# Designing a helical minibinder against eIF5A

The starting design is a 63-residue minibinder that lays two helices across strands and neighboring loops of its target, eukaryotic translation initiation factor 5A (eIF5A).

Starting binder: SEEEIEELFQIIYRLFRYELLEIRARKAAGEDANAEEEIEILYEIFKALVRALLAAEEEEENQ

Target: MSDEEHQFESKADAGASKTFPQQAGTIRKNGYIVIKNRPCKVVEVSTSKTGKHGHAKCNFVGIDIFNGKKLEDIVPSSHNSDVPHVTRTDYQLLDITEDGFVSLLTDNGDTKDDLRLPTDDALLKQLKDGFAEGKDLIVSVQCAMGEEQICGLKDIGPK

This is the structural model for those sequences.
Amino acid sequence: MSDEEHQFESKADAGASKTFPQQAGTIRKNGYIVIKNRPCKVVEVSTSKTGKHGHAKCNFVGIDIFNGKKLEDIVPSSHNSDVPHVTRTDYQLLDITEDGFVSLLTDNGDTKDDLRLPTDDALLKQLKDGFAEGKDLIVSVQCAMGEEQICGLKDIGPK
Amino acid sequence: SEEEIEELFQIIYRLFRYELLEIRARKAAGEDANAEEEIEILYEIFKALVRALLAAEEEEENQ
């Protein structure tokens, strides 16, 4: 294939269209940052300066938004860091299958069937109990950097 | 109207949920050997109805 212009870089950069650069000094707590190729929510930012000629550095503590692991990074305040595009989409819950997946209604009338039940025990219990009780549930799905996970639940309530 | 379309969607959604749970109950009781095929058909009917509602909604928006 002669049209694979730097295919390795293009495939690696497919994730780059899922991120944008932002000066590290402008990234705040509760924002997002990529650390070790993981989308993280920033839970702590501190700055330090070394020596009278040193430039400020930002120490970020982030929580991976999917697996919950704490990650840290130190970036010069004037440098760019990658920031993930984090989106949330709400779907009507159609079904919880016996194999541990959910079936969701998309906004174009198709179904989305590729997500597993959440691993957070409280959310899992809320989802299973609400479905079993016959509640109309809206499932929030968080997407970043090519990964998706159920991150929230809304009860539309009895009608 | 948009309100009528939303009401129809809610009826269709609740019928889908009711039928799905009924099929699952019969399968769990060992009373339905064809549950997977019935669920697949139910999904196809539901999706067709939802798409029809979306098409009707689009026509109202273009008036």
């Amino acid at each position: 294939m002669s049209d694979e212009e730097h295919q390795f870089e293009s495939k690696a950069d497919a994730g780059a269209s899922k991120t944008f650069p932002q000066q590290a000094g402008t990234i705040r707590k509760n924002g997002y940052i990529v650390i070790k190729n993981r989308p993280c929510k920033v839970v702590e930012v501190s700055t330090s300066k070394t020596g009278k000629h040193g430039h400020a550095k930002c120490n970020f503590v982030g929580i991976d938004i999917f697996n919950g692991k704490k990650l840290e990074d130190i970036v010069p305040s004037s440098h760019n860091s990658d920031v993930p595009h984090v989106t949330r989409t709400d779907y009507q819950l159609l079904d919880i299958t016996e194999d541990g997946f959910v079936s969701l209604l998309t906004d174009n009338g198709d179904t989305k069937d590729d997500l597993r039940l959440p691993t957070d025990d409280a959310l899992l219990k809320q989802l299973k109990d609400g479905f079993a009780e016959g509640k109309d549930l809206i499932v929030s799905v968080q997407c970043a950097m090519g990964e998706e996970q159920i991150c929230g639940l809304k009860d539309i309530g009895p009608k | 109207s948009e309100e009528e379309i939303e009401e129809l969607f809610q009826i269709i959604y609740r019928l889908f949920r009711y039928e799905l749970l009924e099929i699952r109950a019969r399968k769990a009781a060992g009373e339905d050997a064809n549950a997977e095929e019935e669920i697949e058909i139910l999904y196809e009917i539901f999706k067709a109805l939802v798409r029809a509602l979306l098409a009707a909604e689009e026509e109202e928006e273009n008036q």

The binder's F9, Y13, F16 and F46 cover the target's L94 and L105, while salt bridges reach the target's D95, E98, D110 and D136. Throughout, residues numbered up to 63 are the binder's, and higher numbers are the target's. All structures and outcomes are computed predictions, untested by experiment.

Each round mutates the current lead, initially the starting design.

## The leucine patch and its acidic border

Problem 1. F16 rests on L94, R24 pairs with D95 and bonds to I96's backbone, and L54 meets N108. What do F16V, R24H and L54K do?

Solution. Computed binding goes down. V16 and K54 only graze their partners, while H24 hydrogen-bonds to D95 and touches F131. Thinner packing and the lost salt bridge probably outweigh new contacts from R17 and L20.

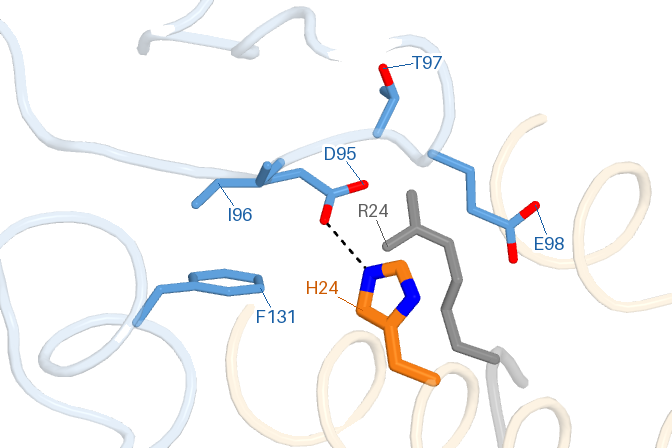
R24H near target D95, I96 and F131, with the old side chain gray, the new one orange and target residues blue. Each close-up shows one of several predicted models, with close polar atoms joined by dashes; the text follows the consensus of the predictions, so the two can differ.

Problem 2. R17 hydrogen-bonds to the backbone of F131 and K135, L20 touches D95, and F46 covers L94 and L105. How do R17E, L20A and F46L fare?

Solution. They are expected to hurt badly, and no reliable pose emerges. Glutamate cannot donate arginine's hydrogen bonds and may be repelled by D136, though the other mutations could also cost packing.

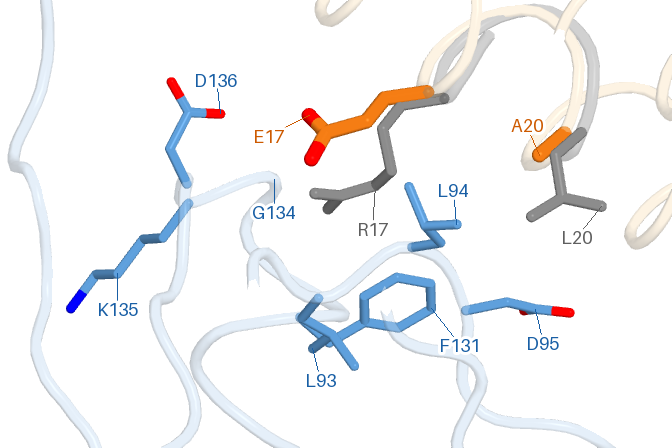
R17E and L20A, overlaid on the earlier pose, near target D95, F131 and K135.

Problem 3. F9 lies on L105, R24 pairs with D95, and K47 lies along D110 and T111. What follows from F9Q, R24H and K47N?

Solution. Computed binding drops steeply, leaving the binder's placement uncertain. H24 keeps a pose in round 1, which suggests that losing the ring at 9 or the lysine at 47 adds to the damage.

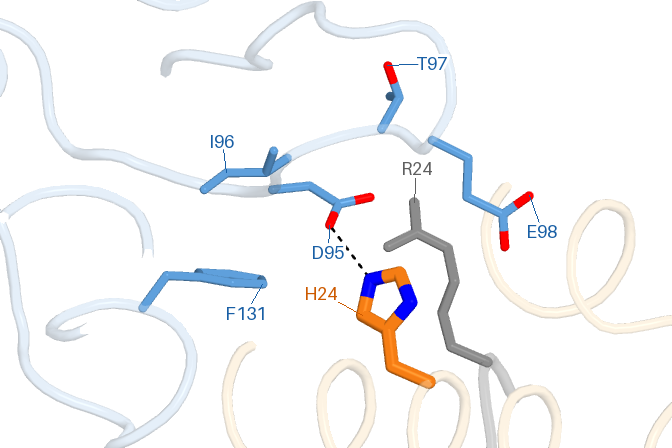
R24H beside target D95, I96 and E98.

Problem 4. Y13 contacts Q92, L94 and D136 and bonds to L93's backbone, while L20 and R24 meet D95. What about Y13I, L20R and R24Y?

Solution. A large loss is predicted, without a dependable pose. Isoleucine lacks tyrosine's hydroxyl and Y24 cannot form a salt bridge, so two polar anchors may vanish together.

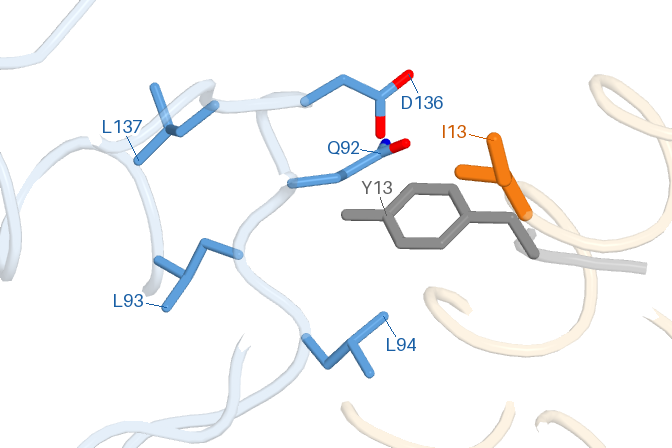
Y13I beside target Q92, L93, L94 and D136.

Problem 5. Y13 and R17 bond to the target's backbone, and Y43 bonds to S103 and touches T111. Do Y13V, R17Y and Y43G help or hurt?

Solution. They are expected to hurt greatly. The binder cannot be placed with confidence, plausibly because both helices lose hydrogen bonds and packing, and glycine may also loosen the second helix.

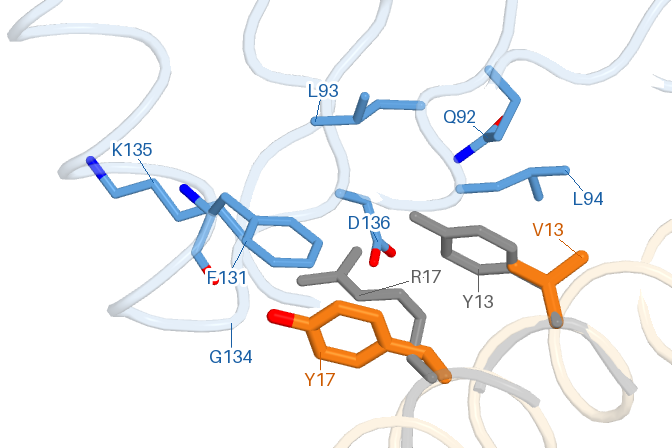
R17Y and Y13V, overlaid on the earlier pose, near target L93, F131 and K135.

Problem 6. L20 touches D95, F46 spans L94 and L105, and L54 meets N108. What happens with L20H, F46L and L54F?

Solution. Computed binding falls sharply, and the pose is unresolved. As in round 2, L46 may cover the leucines less well than a ring, but neither round isolates it.

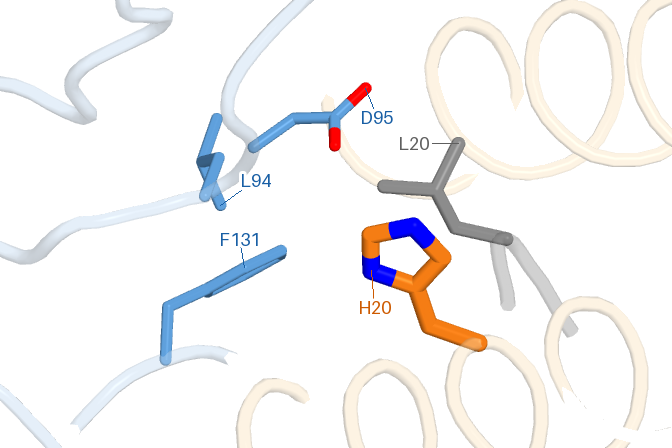
L20H near target L94, D95 and F131.

Problem 7. R14 pairs with D136, while F16 and F46 sit on the leucine patch. How do R14H, F16H and F46M compare with the current lead?

Solution. Computed binding declines. With no trustworthy pose, a lost salt bridge and poorer hydrophobic cover are only likely explanations.

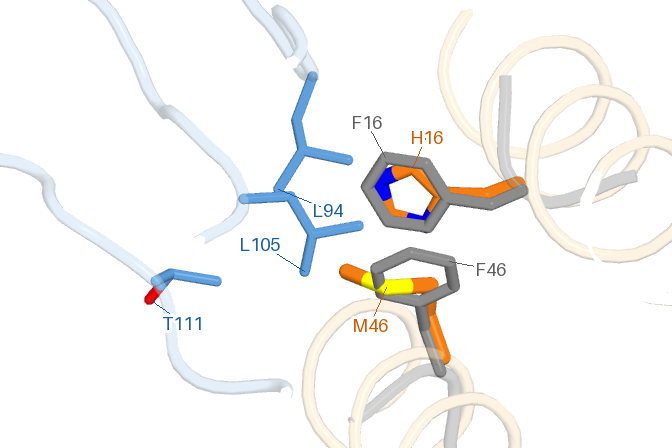
F46M and F16H near target L94, L105 and T111.

Problem 8. F16 contacts L94, L20 contacts D95, and K47 contacts D110 and T111. What is the effect of F16L, L20Y and K47D?

Solution. The set is expected to hurt severely and yields no clear arrangement. Aspartate beside D110 probably brings repulsion, although its companions may contribute. The starting design remains the current lead.

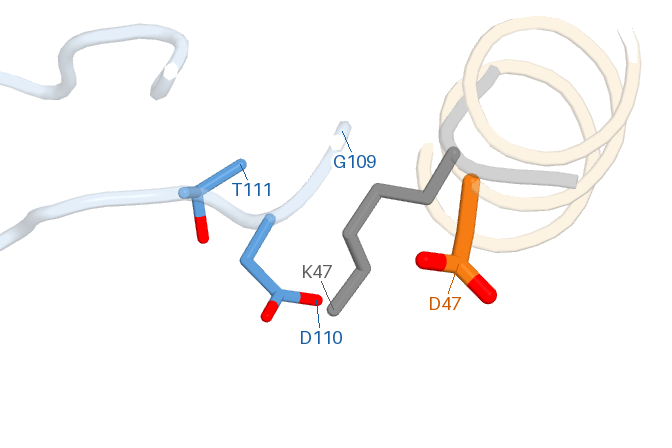
K47D, overlaid on the earlier pose, near target G109, D110 and T111.

## From S103 to T111, and across to Q92

Problem 9. Y43 bonds to S103 and touches T111, L49 has no lasting target contact, and R51 pairs with D110. What do Y43F, L49K and R51K do?

Solution. Computed binding goes up, and this variant becomes the current lead. F43 gives up the hydrogen bond but adds L94 and D95 to its packing. K51 keeps the salt bridge and adds G109, F9 reaches Q92, and K49 stays off the target. Broader packing may explain the gain, though no single mutation can be credited.

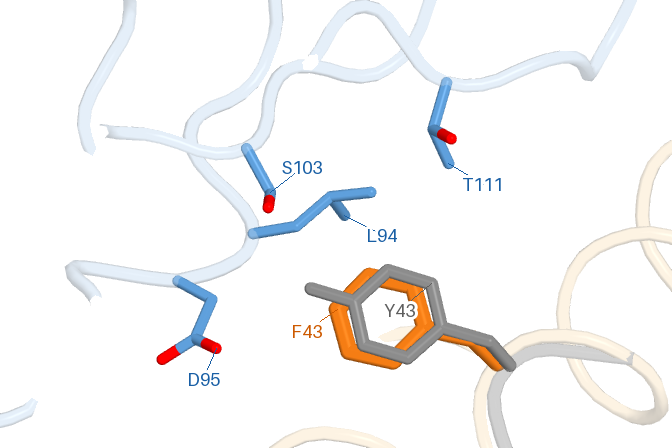
Y43F among target L94, D95, S103 and T111.

Problem 10. Y13 contacts Q92, L93, L94 and D136, V50 touches L105, and K51 meets G109 and D110. How do Y13H, V50H and K51T fare?

Solution. They are expected to hurt. H13 bonds to Q92 and L93's backbone but leaves L94 and D136. H50 touches L105 and G109, while T51 loses steady contact. F9 and F43 also slip off the leucines, so reduced hydrophobic cover and the missing salt bridge are plausible causes.

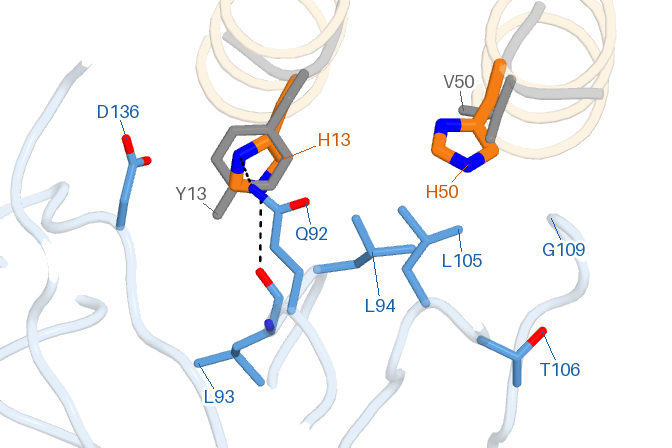
Y13H and V50H near target Q92, L93, L105 and G109.

Problem 11. F9 lies against Q92 and L105, L20 against D95, and K47 against D110 and T111. What follows from F9Y, L20V and K47R?

Solution. They are expected to help, and all three join the current lead. Y9 and R47 keep the old packing and add hydrogen bonds to Q92 and T111, respectively. V20 only brushes D95, while R17 gains contact with L94 and K27 settles against E98. Adding polar bonds while preserving most packing probably accounts for the gain.

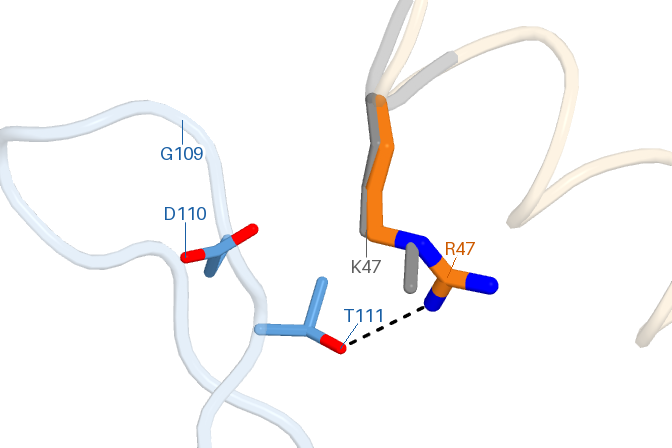
K47R beside target G109, D110 and T111.

Problem 12. Y9 bonds to Q92 and covers L105, Q10 grazes D136, and K51 meets G109 and D110. What about Y9L, Q10I and K51R?

Solution. Computed binding goes far down. Neither L9 nor I10 holds a steady contact, and R51 keeps only the salt bridge. Losing the tyrosine's ring and hydroxyl seems the likeliest cause.

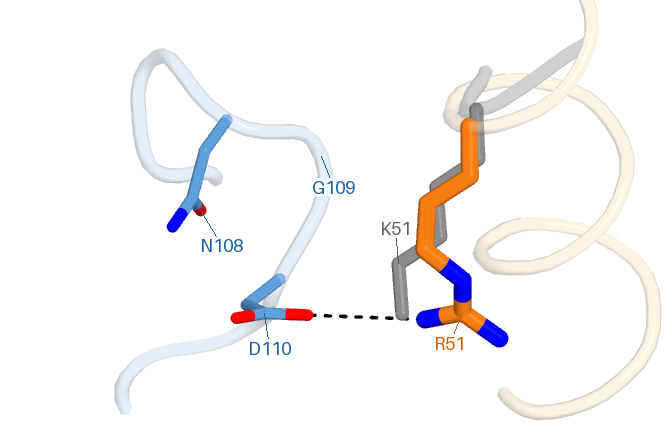
K51R beside target N108, G109 and D110.

Problem 13. Y9 bonds to Q92, R24 holds D95 and I96, and F43 touches L94, D95, S103 and T111. Do Y9F, R24Y and F43L help or hurt?

Solution. They are expected to hurt heavily, with no reliable pose. Earlier leads tolerate F9, so suspicion falls more on the lost charge at 24 and the lost ring at 43.

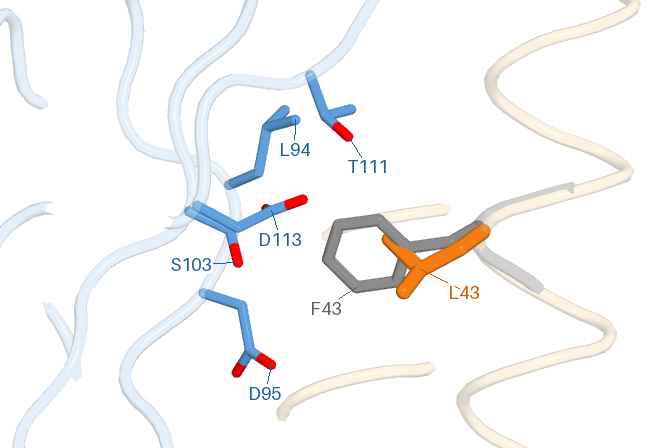
F43L, overlaid on the earlier pose, near target L94, D95, S103 and T111.

Problem 14. Y9 meets Q92 and L105, V20 skims D95, and N62 has no stable target contact. What happens with Y9F, V20N and N62R?

Solution. Computed binding plunges, and placement becomes uncertain. F9 cannot make the hydroxyl's bond to Q92, and asparagine may weaken the helix, but the contacts do not explain so large a loss.

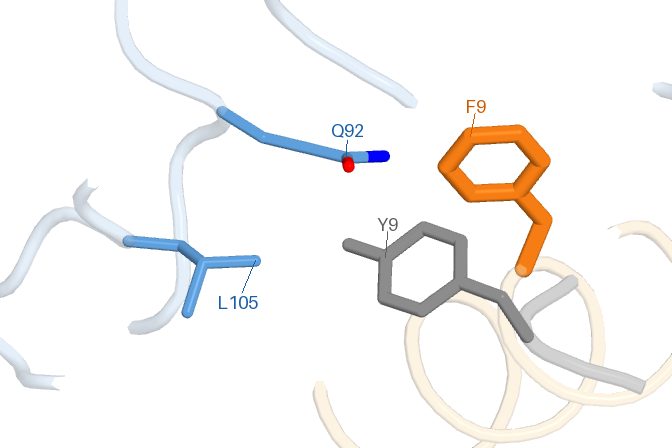
Y9F, overlaid on the earlier pose, near target Q92 and L105.

## The first helix along F131, L93 and E98

Problem 15. R17 touches L94 and F131 and bonds to the backbone of F131 and K135, K27 pairs with E98, and L54 meets N108. What do R17L, K27V and L54V do?

Solution. A steep fall in binding is predicted, and no clear pose remains. Leucine and valine side chains offer neither hydrogen bonds nor charge, which probably weakens the first helix's hold.

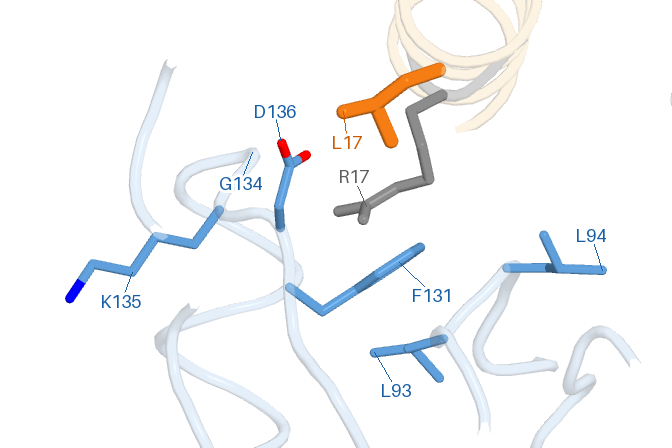
R17L, overlaid on the earlier pose, near target L94, F131 and K135.

Problem 16. F16 rests on L94, R17 bonds to F131 and K135, and F43 lies among L94, D95, S103 and T111. How do F16Y, R17F and F43H fare?

Solution. Computed binding drops greatly, without a dependable pose. Phenylalanine cannot replace arginine's backbone bonds, and more polar rings may suit L94 poorly.

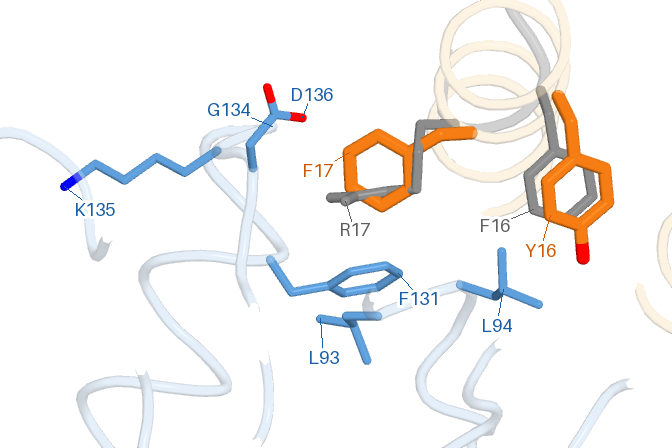
R17F and F16Y near target L94, F131 and K135.

Problem 17. Y9 and Y13 cover the leucines and bond to Q92 and L93, respectively, while K27 pairs with E98. What follows from Y9R, Y13L and K27E?

Solution. The set is expected to hurt badly, leaving the pose unresolved. Removing two aromatic contacts and placing an acid opposite E98 could both contribute.

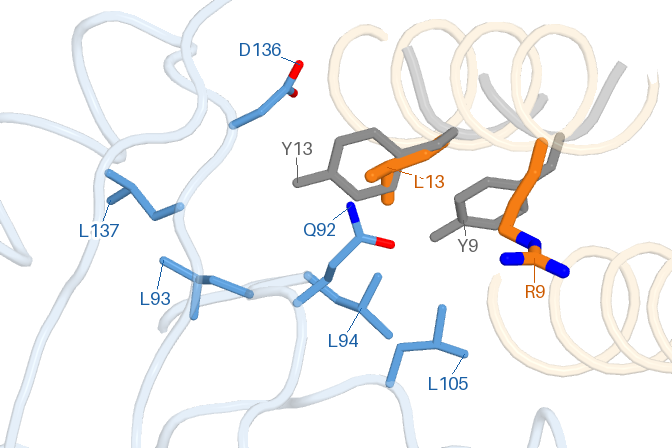
Y13L and Y9R near target Q92, L93, L94 and L105.

Problem 18. L21 rests on F131, while E38 and E44 have no lasting target contact. What is the effect of L21G, E38K and E44D?

Solution. Computed binding rises, and the mutations are kept. None of the new residues steadily touches the target, R17 leaves L94, and R24 loses its bond to I96, so contacts do not explain the gain. One possibility is that E38K makes the binder's overall charge better suited to this acidic site.

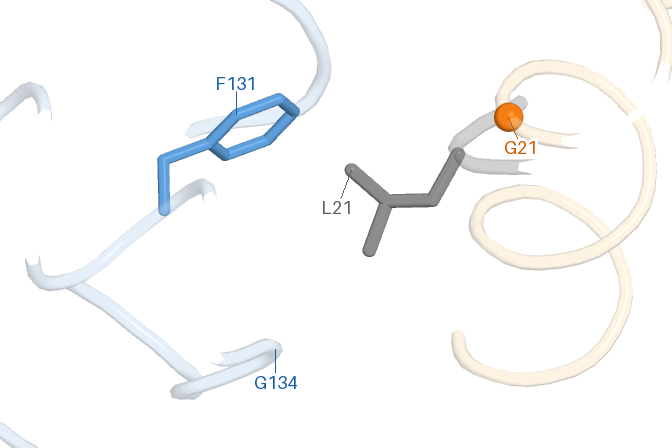
L21G near target F131 and G134.

## The whole interface

The best design combines rounds 9, 11 and 18, carrying F9Y, L20V, L21G, E38K, Y43F, E44D, K47R, L49K and R51K. Its computed binding is far better than the starting design's, and its interface is predicted with confidence.

Final binder: SEEEIEELYQIIYRLFRYEVGEIRARKAAGEDANAEEKIEILFDIFRAKVKALLAAEEEEENQ

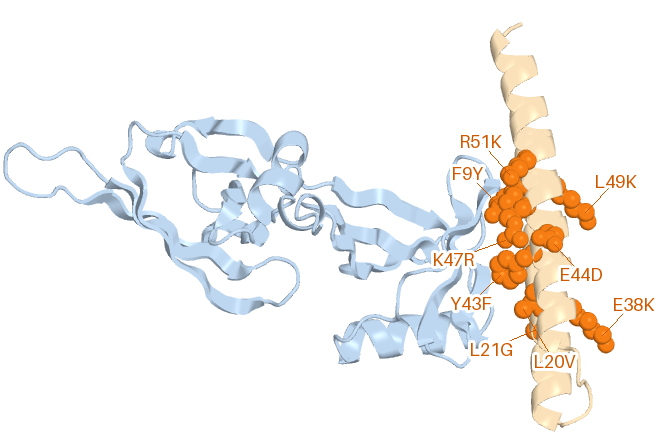
The final complex, with the target pale blue, the binder pale orange and side chains that differ from the start as orange spheres.

The predictions favor an aromatic center: Y9, Y13, F16 and F46 over the target's L94 and L105, with F43 against D95, S103 and T111. Tyrosine appears to suit positions 9 and 13 because it both packs and hydrogen-bonds.

Around that center, they favor long, positive side chains: R14 for D136, R24 for D95, K27 for E98, and R47 and K51 near D110 and T111. R17 supplies hydrogen bonds to the target's backbone, and every variant replacing it is predicted to bind far worse. V50 and L54 add nonpolar packing at G109 and N108, while positions 20 and 21 can accept smaller residues.

Because the mutations come in groups, these preferences are inferences. Taken together, the predictions argue against removing the central rings, stripping positive charge from the border, or placing acidic residues at 17, 27 or 47.